# Mutating a minibinder against a mouse Src-associated adaptor protein

The target is a Src-associated adaptor protein from Mus musculus.

Target sequence: RASVGSPGIPAQDLPFVIKAGYLEKRRKDHSFLGFEWQKRWCALSKTVFYYYGSDKDKQQKGEFAIDGYDVRMNNTLRKDGKKDCCFEICAPDKRIYQFTAASPKDAEEWVQQLKFILQDLGSDVIPEDDEERGELYDDVDHPAAVSS

Starting binder sequence: MLKKIIKLFRKLRSELRKYFKKSGIKNKEEYDEFKQILYQLFRGVFSGTKDPEEVKVEFRNLLKEFKKKRKKKQ

Here is the predicted structure of the unmutated complex.
Amino acid sequence: RASVGSPGIPAQDLPFVIKAGYLEKRRKDHSFLGFEWQKRWCALSKTVFYYYGSDKDKQQKGEFAIDGYDVRMNNTLRKDGKKDCCFEICAPDKRIYQFTAASPKDAEEWVQQLKFILQDLGSDVIPEDDEERGELYDDVDHPAAVSS
Amino acid sequence: MLKKIIKLFRKLRSELRKYFKKSGIKNKEEYDEFKQILYQLFRGVFSGTKDPEEVKVEFRNLLKEFKKKRKKKQ
């Protein structure tokens, strides 16, 4: 069935995928009712985090640019044996996205990969122009006894 | 471990940036694409399937091929 409005990006067509895999994603409107985790195929494509119902879906359930967010492990999101598999992506004035990975190692890999990209985004700003002196002063130089 | 990986990444990003500056390349899109390739080279380091030295070698080979391609283009 075709979707109404702007079609999404098929999961298989995402460019420059940095990390992808299945996670449980916590619902935005979660409550203390218990069944608030939904299976999603998640992918970091360039600097945009996408999530899908499956890796074969033709359009995403949602996406967000990671710029401006922080990422961290959070072992308080669950009370069961998966408490050490949880991480979150958050920012002060933005939605919080909370996930349970398949293992503590997988959660840590997601966190480290996201932190890696986020730290680069914060430091790779447009640099000031370097004032280059003349281009020809680099010519094979004569003895330094005569400095101009 | 993350600090060491970031330090290596920043070193390689600096090499890329120096090349673009030295070559007079002002195409931000081309720089950004190469940086995305650099991100992808680091994927295996985070999963433990790749040694950071492998990333260094791969990047320098890719940069060498990029330089060669531009020389032929004139």

All structures here are computed, and each effect on binding is a prediction from the modelled interface, not a measurement.

## L2Q and S47R

With L2Q and S47R, predicted binding suffers badly against the starting design, which is the first baseline. Binder Leu2, in helix 1, lies against target Lys115, while Ser47, in helix 2, only grazes target Lys105 and Glu109. The candidate has no reliable docked structure. Trading leucine for a polar amide may weaken a nonpolar contact, but the bulky arginine could also be responsible.

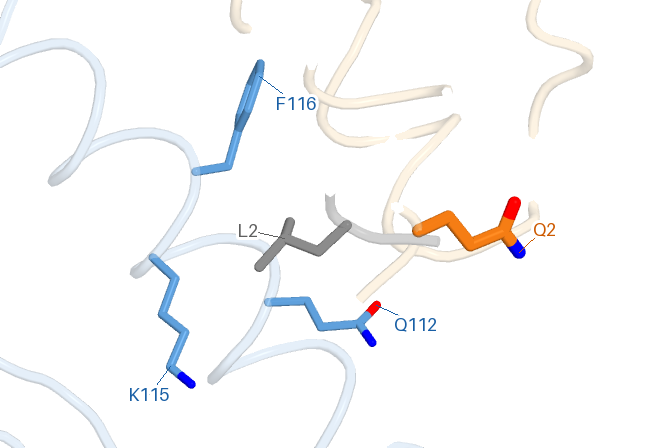
L2Q overlaid on the baseline pose near target Gln112, Lys115 and Phe116, with the old side chain gray, the new one orange and target residues blue. In every panel, a dashed line is a polar contact in that particular model; only those that persist from model to model count as bonds in the text.

## L2Y, K21F and F42Y

L2Y, K21F and F42Y leave the design a weaker predicted binder, with an uncertain position on the target. In the baseline, Lys21 in helix 1 forms salt bridges with target Asp130 and Glu132, which phenylalanine cannot do. The other mutations enlarge Leu2 beside target Lys115 and add a hydroxyl to Phe42, which rests on target Phe116 from helix 2. Their effects cannot be separated.

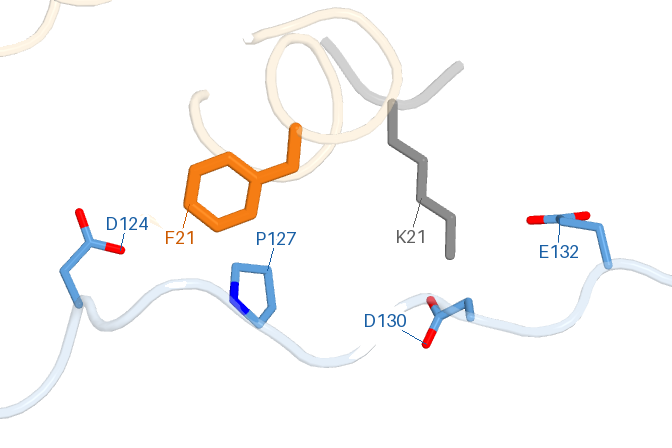
K21F overlaid on the baseline pose near target Asp124, Pro127, Asp130 and Glu132.

## F9M, K35R and Q40K

Against the target, the F9M, K35R and Q40K form is predicted to perform worse than the baseline. Binder Phe9, in helix 1, covers target Phe116 and Asp120. In helix 2, Lys35 pairs with target Asp120 and Asp124, and Gln40 touches target Phe16 and hydrogen-bonds to the backbone of Val17. Losing the ring at position 9 may be costly, but no dependable pose shows which contact gives way.

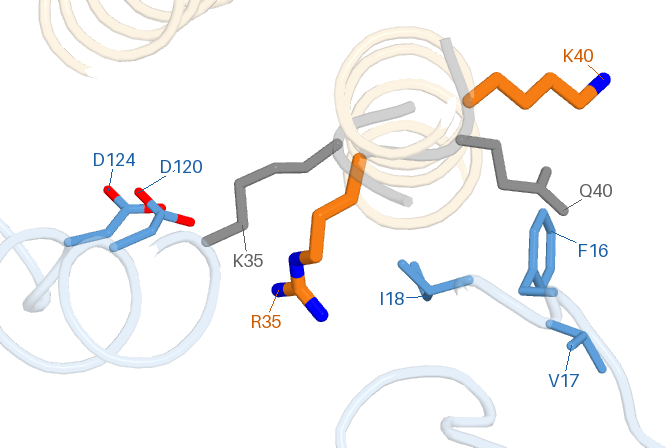
K35R and Q40K overlaid on the baseline pose near target Phe16, Val17, Ile18, Asp120 and Asp124.

## F42V

With F42V alone, computed binding suffers. Binder Phe42 meets target Phe116 ring to ring, and a short, branched valine probably cannot span that distance. The candidate's placement is uncertain, so this remains an inference.

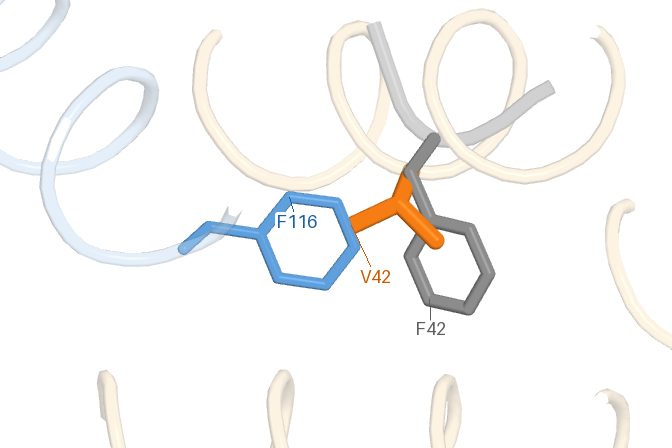
F42V overlaid on the baseline pose beside target Phe116.

## R13Y and F46D

R13Y and F46D make for a much weaker predicted binder, with no trustworthy pose. Binder Arg13, in helix 1, forms a salt bridge with target Asp120 and a hydrogen bond with Ser123. Binder Phe46, in helix 2, lies across target Gln112, Gln113 and Phe116. The pair removes a complementary charge and puts a carboxylate where a ring was packed, and either could be damaging.

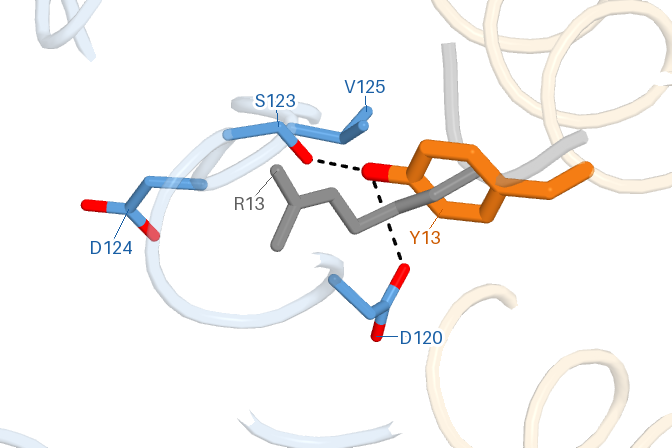
R13Y with target Asp120, Ser123, Asp124 and Val125.

## Q36R, F46Y and S47W

The Q36R, F46Y and S47W form is expected to perform far worse than the baseline. Binder Gln36, in helix 2, touches target Phe16 and Lys46, so arginine may bring like charges together. Tyrosine adds a polar group to the binder's Phe46 contact, and tryptophan adds bulk next door. No convincing complex emerges to distinguish these possibilities.

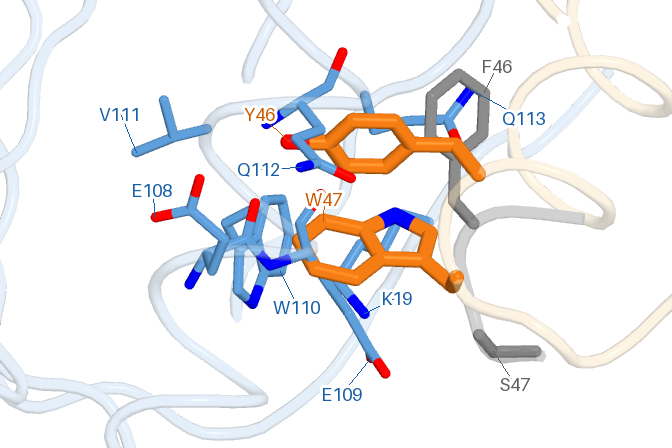
F46Y and S47W overlaid on the baseline pose near target Lys19, Glu109, Gln112 and Gln113.

## F9L, F46Y and S47V

With F9L, F46Y and S47V, predicted binding declines, and the docking is again uncertain. Binder positions 9 and 46 both contact target Phe116. Leucine offers less flat surface than phenylalanine, and tyrosine's hydroxyl needs room and a partner. The mutations may therefore disturb the packing from both helices, while valine's role at the edge is unknown.

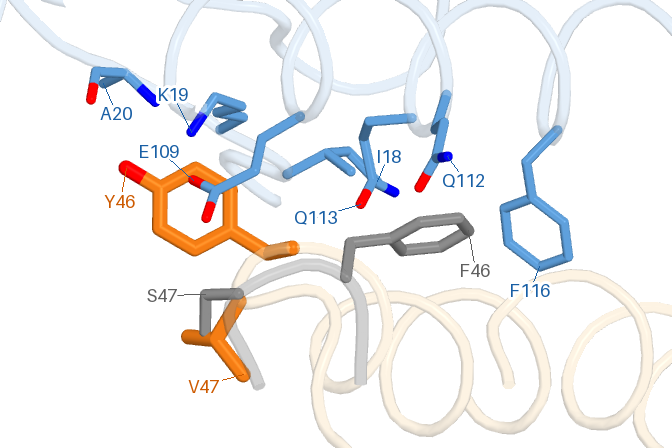
F46Y and S47V overlaid on the baseline pose near target Glu109, Gln112, Gln113 and Phe116.

## I6M

I6M leaves the design a much stronger predicted binder. Binder Ile6, in helix 1, contacts only target Gln119, whereas Met6 also reaches Phe116. The longer, unbranched side chain plausibly completes the nonpolar shell around that ring, although the binder also shifts on the target, so the gain may not be wholly local. This candidate becomes the baseline.

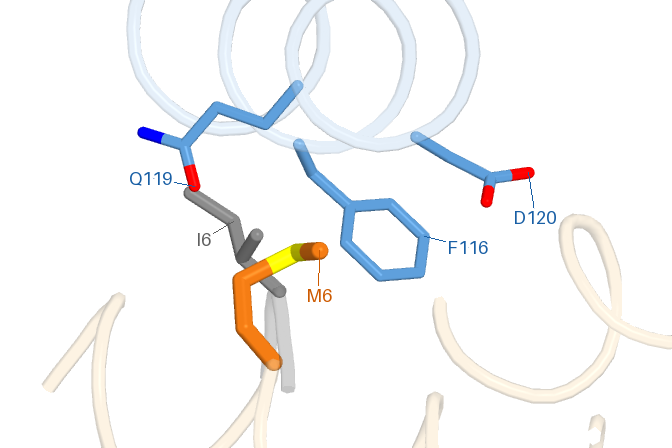
I6M with target Phe116, Gln119 and Asp120.

## M1T, S14A and F46Y

The M1T, S14A and F46Y form is predicted to perform far worse than the baseline, and its pose is unreliable. Neither Met1, at the binder's tip, nor Ser14, in helix 1, has a steady target contact. Suspicion thus falls on F46Y, which has accompanied a loss each time. Its hydroxyl may fit poorly against target Gln112, Gln113 and Phe116, though it has not been tested alone.

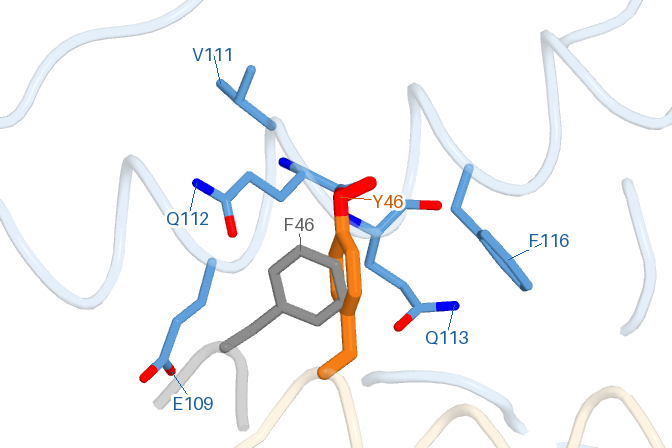
F46Y with target Glu109, Val111, Gln112, Gln113 and Phe116.

## Q36Y, L41I and S47K

With Q36Y, L41I and S47K, modelled binding improves. Binder Tyr36 keeps glutamine's partners, target Phe16 and Lys46, and its ring may offer them a broader surface. Position 41, in helix 2, makes no steady target contact before or after. Binder Lys47 only brushes target Glu109, as serine did, although the charges are now complementary. The contacts do not single out a cause, and all three mutations enter the baseline.

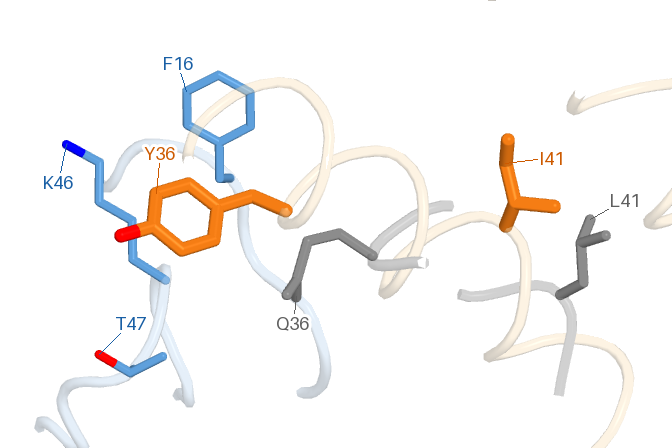
Q36Y and L41I with target Phe16, Lys46 and Thr47.

## I37W, Y39M and Q40W

I37W, Y39M and Q40W, all in helix 2, yield a far weaker predicted binder. Trp37 hardly reaches target Phe16, on which isoleucine packed. Met39 keeps tyrosine's contacts with target Phe116, Ile117 and Asp120, but loses Ile18 and the hydrogen bond to Asp120. Trp40 gives up target Phe16 and the bond to the Val17 backbone. Binder Tyr31 also loses its hydrogen bond to target Asp124. Here, larger rings bring less contact.

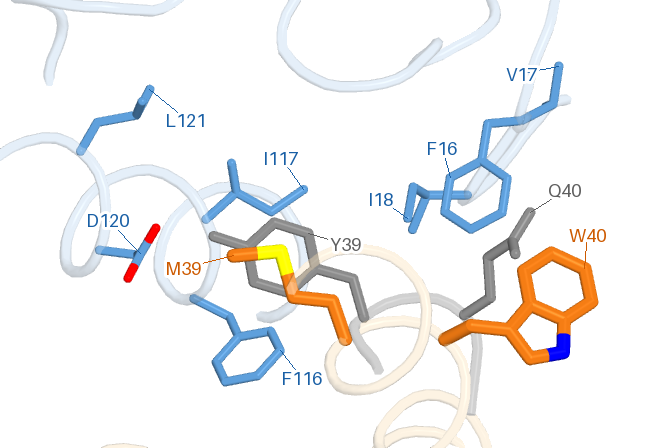
Y39M and Q40W with target Phe16, Val17, Ile18, Phe116, Ile117 and Asp120.

## Y36M, Q40T and R43Q

The Y36M, Q40T and R43Q form is computed to perform far worse than the baseline. Met36 retains target Phe16 and Lys46 and adds Thr47. The shorter Thr40 loses target Phe16 and the hydrogen bond to the Val17 backbone. Gln43, in helix 2, lies against target Lys19 and Gln113, giving up arginine's bond to the Ile18 backbone. Binder Arg13 also releases target Ser123. The lost hydrogen bonds may together outweigh the new packing.

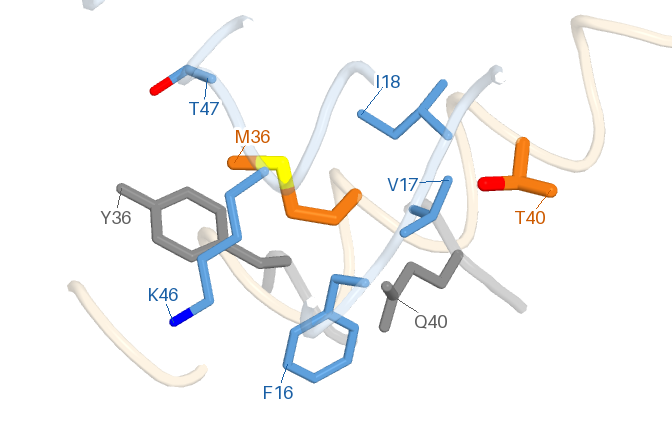
Y36M and Q40T with target Phe16, Val17, Ile18, Lys46 and Thr47.

## Y39F and K47R

With Y39F and K47R, predicted binding falls sharply. Binder Phe39 preserves tyrosine's packing but has no hydroxyl to bond with target Asp120. Binder Arg47 comes near the like charge of target Lys19, where lysine had skimmed Glu109, and the bond from binder Arg13 to target Ser123 disappears. Both the missing hydroxyl and the repulsion are plausible causes.

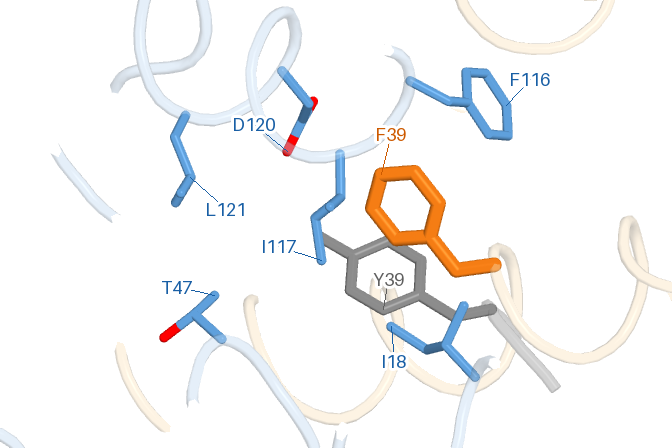
Y39F with target Ile18, Phe116, Ile117 and Asp120.

## E33K and K47R

E33K and K47R leave the design a much weaker predicted binder. Lys33, in helix 2, rests on target Phe16 as glutamate did, and Arg47 now packs against target Glu109. Elsewhere, binder Leu2 loses target Lys115, and binder Tyr31 loses its bond to target Asp124. The local contacts do not explain the drop. K47R is shared with the preceding candidate, but its approach to target Lys19 does not recur.

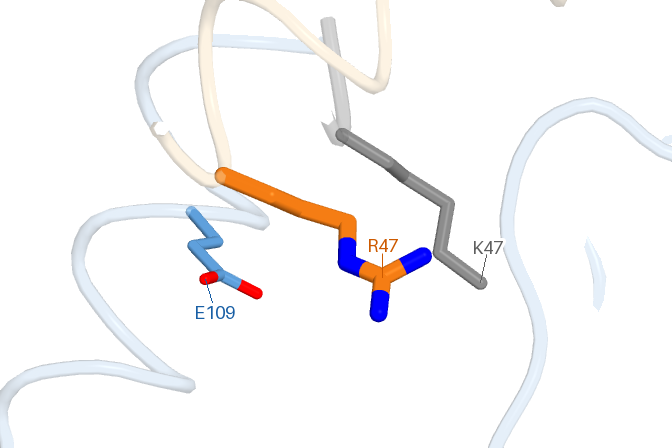
K47R beside target Glu109.

## Q40R

The Q40R form is predicted to perform on a par with the baseline. Arginine keeps the hydrogen bond to the backbone of target Val17 but loses the packing on Phe16. Meanwhile, binder Arg43 gains contact with target Lys19 and Gln113, and binder Lys47 settles against target Glu109. These changes may offset one another, and Gln40 stays.

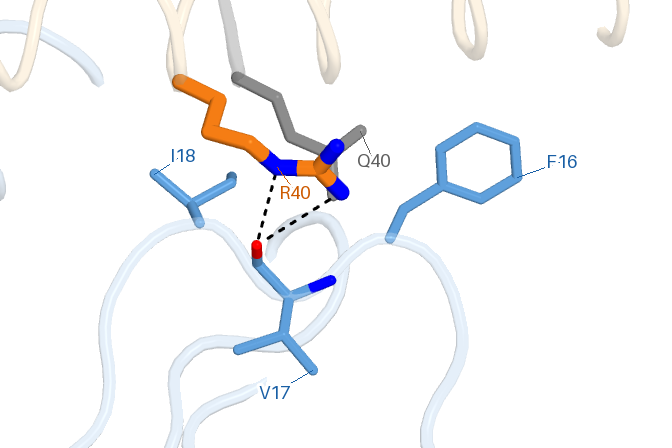
Q40R with target Phe16, Val17 and Ile18.

## I5Y

With I5Y, expected binding suffers. Binder Ile5, in helix 1, sits against target Phe116, whereas tyrosine makes only glancing contact. The compact aliphatic side chain appears to suit a space that the larger ring cannot use.

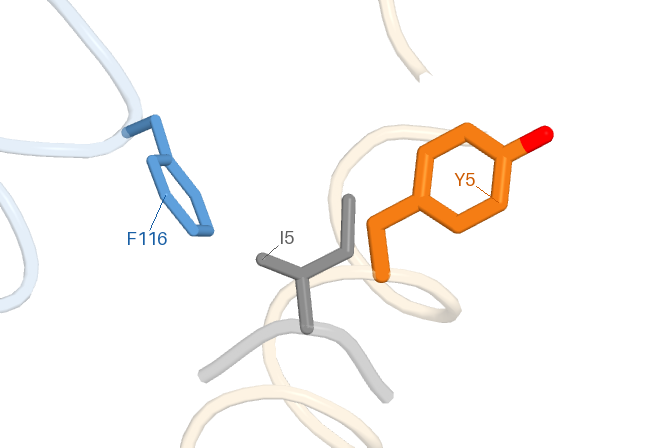
I5Y beside target Phe116.

## F9Y and R43S

F9Y and R43S produce a stronger predicted binder. Tyr9 keeps the packing on target Phe116 and Asp120 and adds a hydrogen bond to Asp120. Ser43 gives up arginine's bond to the backbone of target Ile18 and only grazes Ile18 and Gln113, so that bond is dispensable here. The new hydroxyl at position 9 is an attractive explanation, but the pose shifts and neither mutation is tested alone. Both join the baseline.

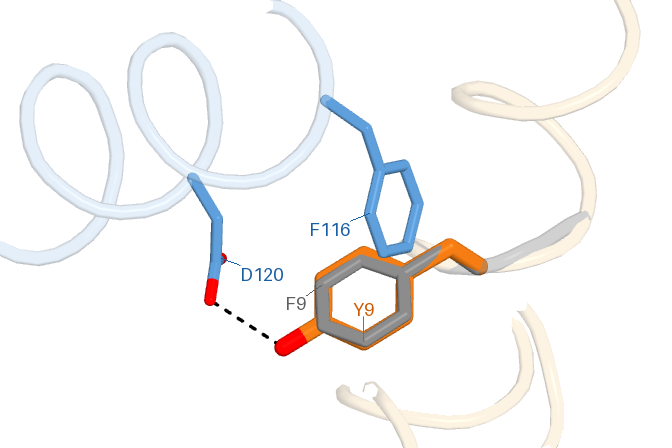
F9Y with target Phe116 and Asp120, the earlier binder overlaid on the new pose.

## K35R

The K35R form is expected to perform about as well as the baseline. Binder Lys35 bridges target Asp120 and Asp124, while arginine, in a shifted pose, pairs only with Asp120. Keeping a positive charge by this acidic patch may be sufficient. Lys35 is retained.

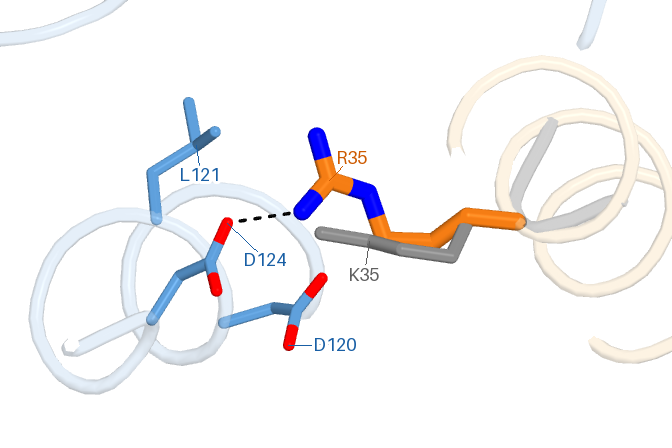
K35R with target Asp120, Leu121 and Asp124, the earlier binder overlaid on the new pose.

## E33I

With E33I, predicted binding is essentially unaffected. The pose shifts, but isoleucine lies against target Phe16 as glutamate does. This contact seems to need only some hydrocarbon surface, which either side chain supplies. Glu33 remains.

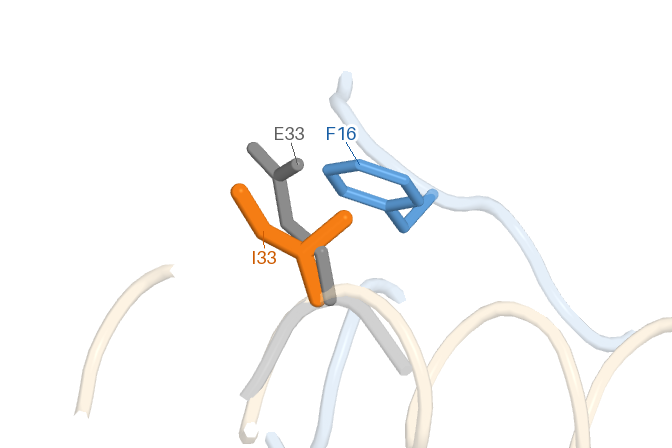
E33I beside target Phe16.

## What this target wants from a binder

The best design carries I6M, F9Y, Q36Y, L41I, R43S and S47K. Its modelled interface is confident, and it is predicted to bind far better than the starting design.

Final binder sequence: MLKKIMKLYRKLRSELRKYFKKSGIKNKEEYDEFKYILYQIFSGVFKGTKDPEEVKVEFRNLLKEFKKKRKKKQ

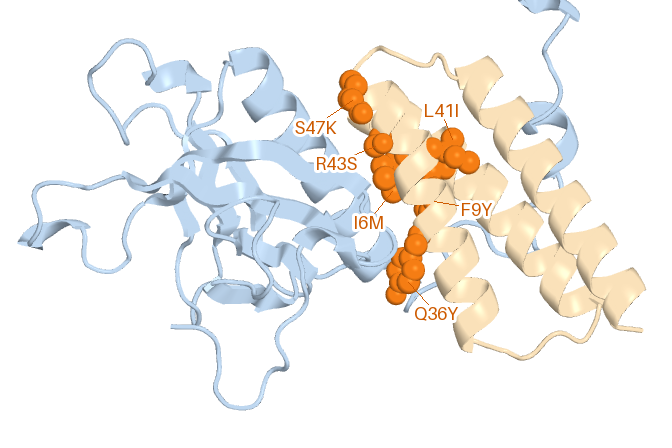
The final complex, with the target pale blue, the binder pale orange and side chains that differ from the start as orange spheres.

The predictions favor a close nonpolar shell around target Phe116, built from binder Leu2, Ile5, Met6, Tyr9, Tyr39, Phe42 and Phe46. Single mutations support methionine at position 6, isoleucine over tyrosine at 5, and phenylalanine over valine at 42.

Beside this shell, the favored design meets the target's acidic patch with hydrogen-bond donors and positive charges. Binder Tyr9 and Tyr39 bond to target Asp120, binder Arg13 and Lys35 form salt bridges with it, and binder Arg17 and Lys35 pair with target Asp124. Arginine serves about equally well at position 35.

Around target Phe16, the predictions favor packing from binder Glu33, Tyr36 and Ile37, with isoleucine also tolerated at 33. Position 40 suits a long donor that reaches the backbone of target Val17, either glutamine or arginine, while position 43 can be small.

The predictions argue against tyrosine or aspartate at binder position 46, arginine at 47, tryptophan at 37 or 40, and removal of the Tyr39 hydroxyl or the Arg13 charge. These warnings are less certain, because each comes from mutations made in combination.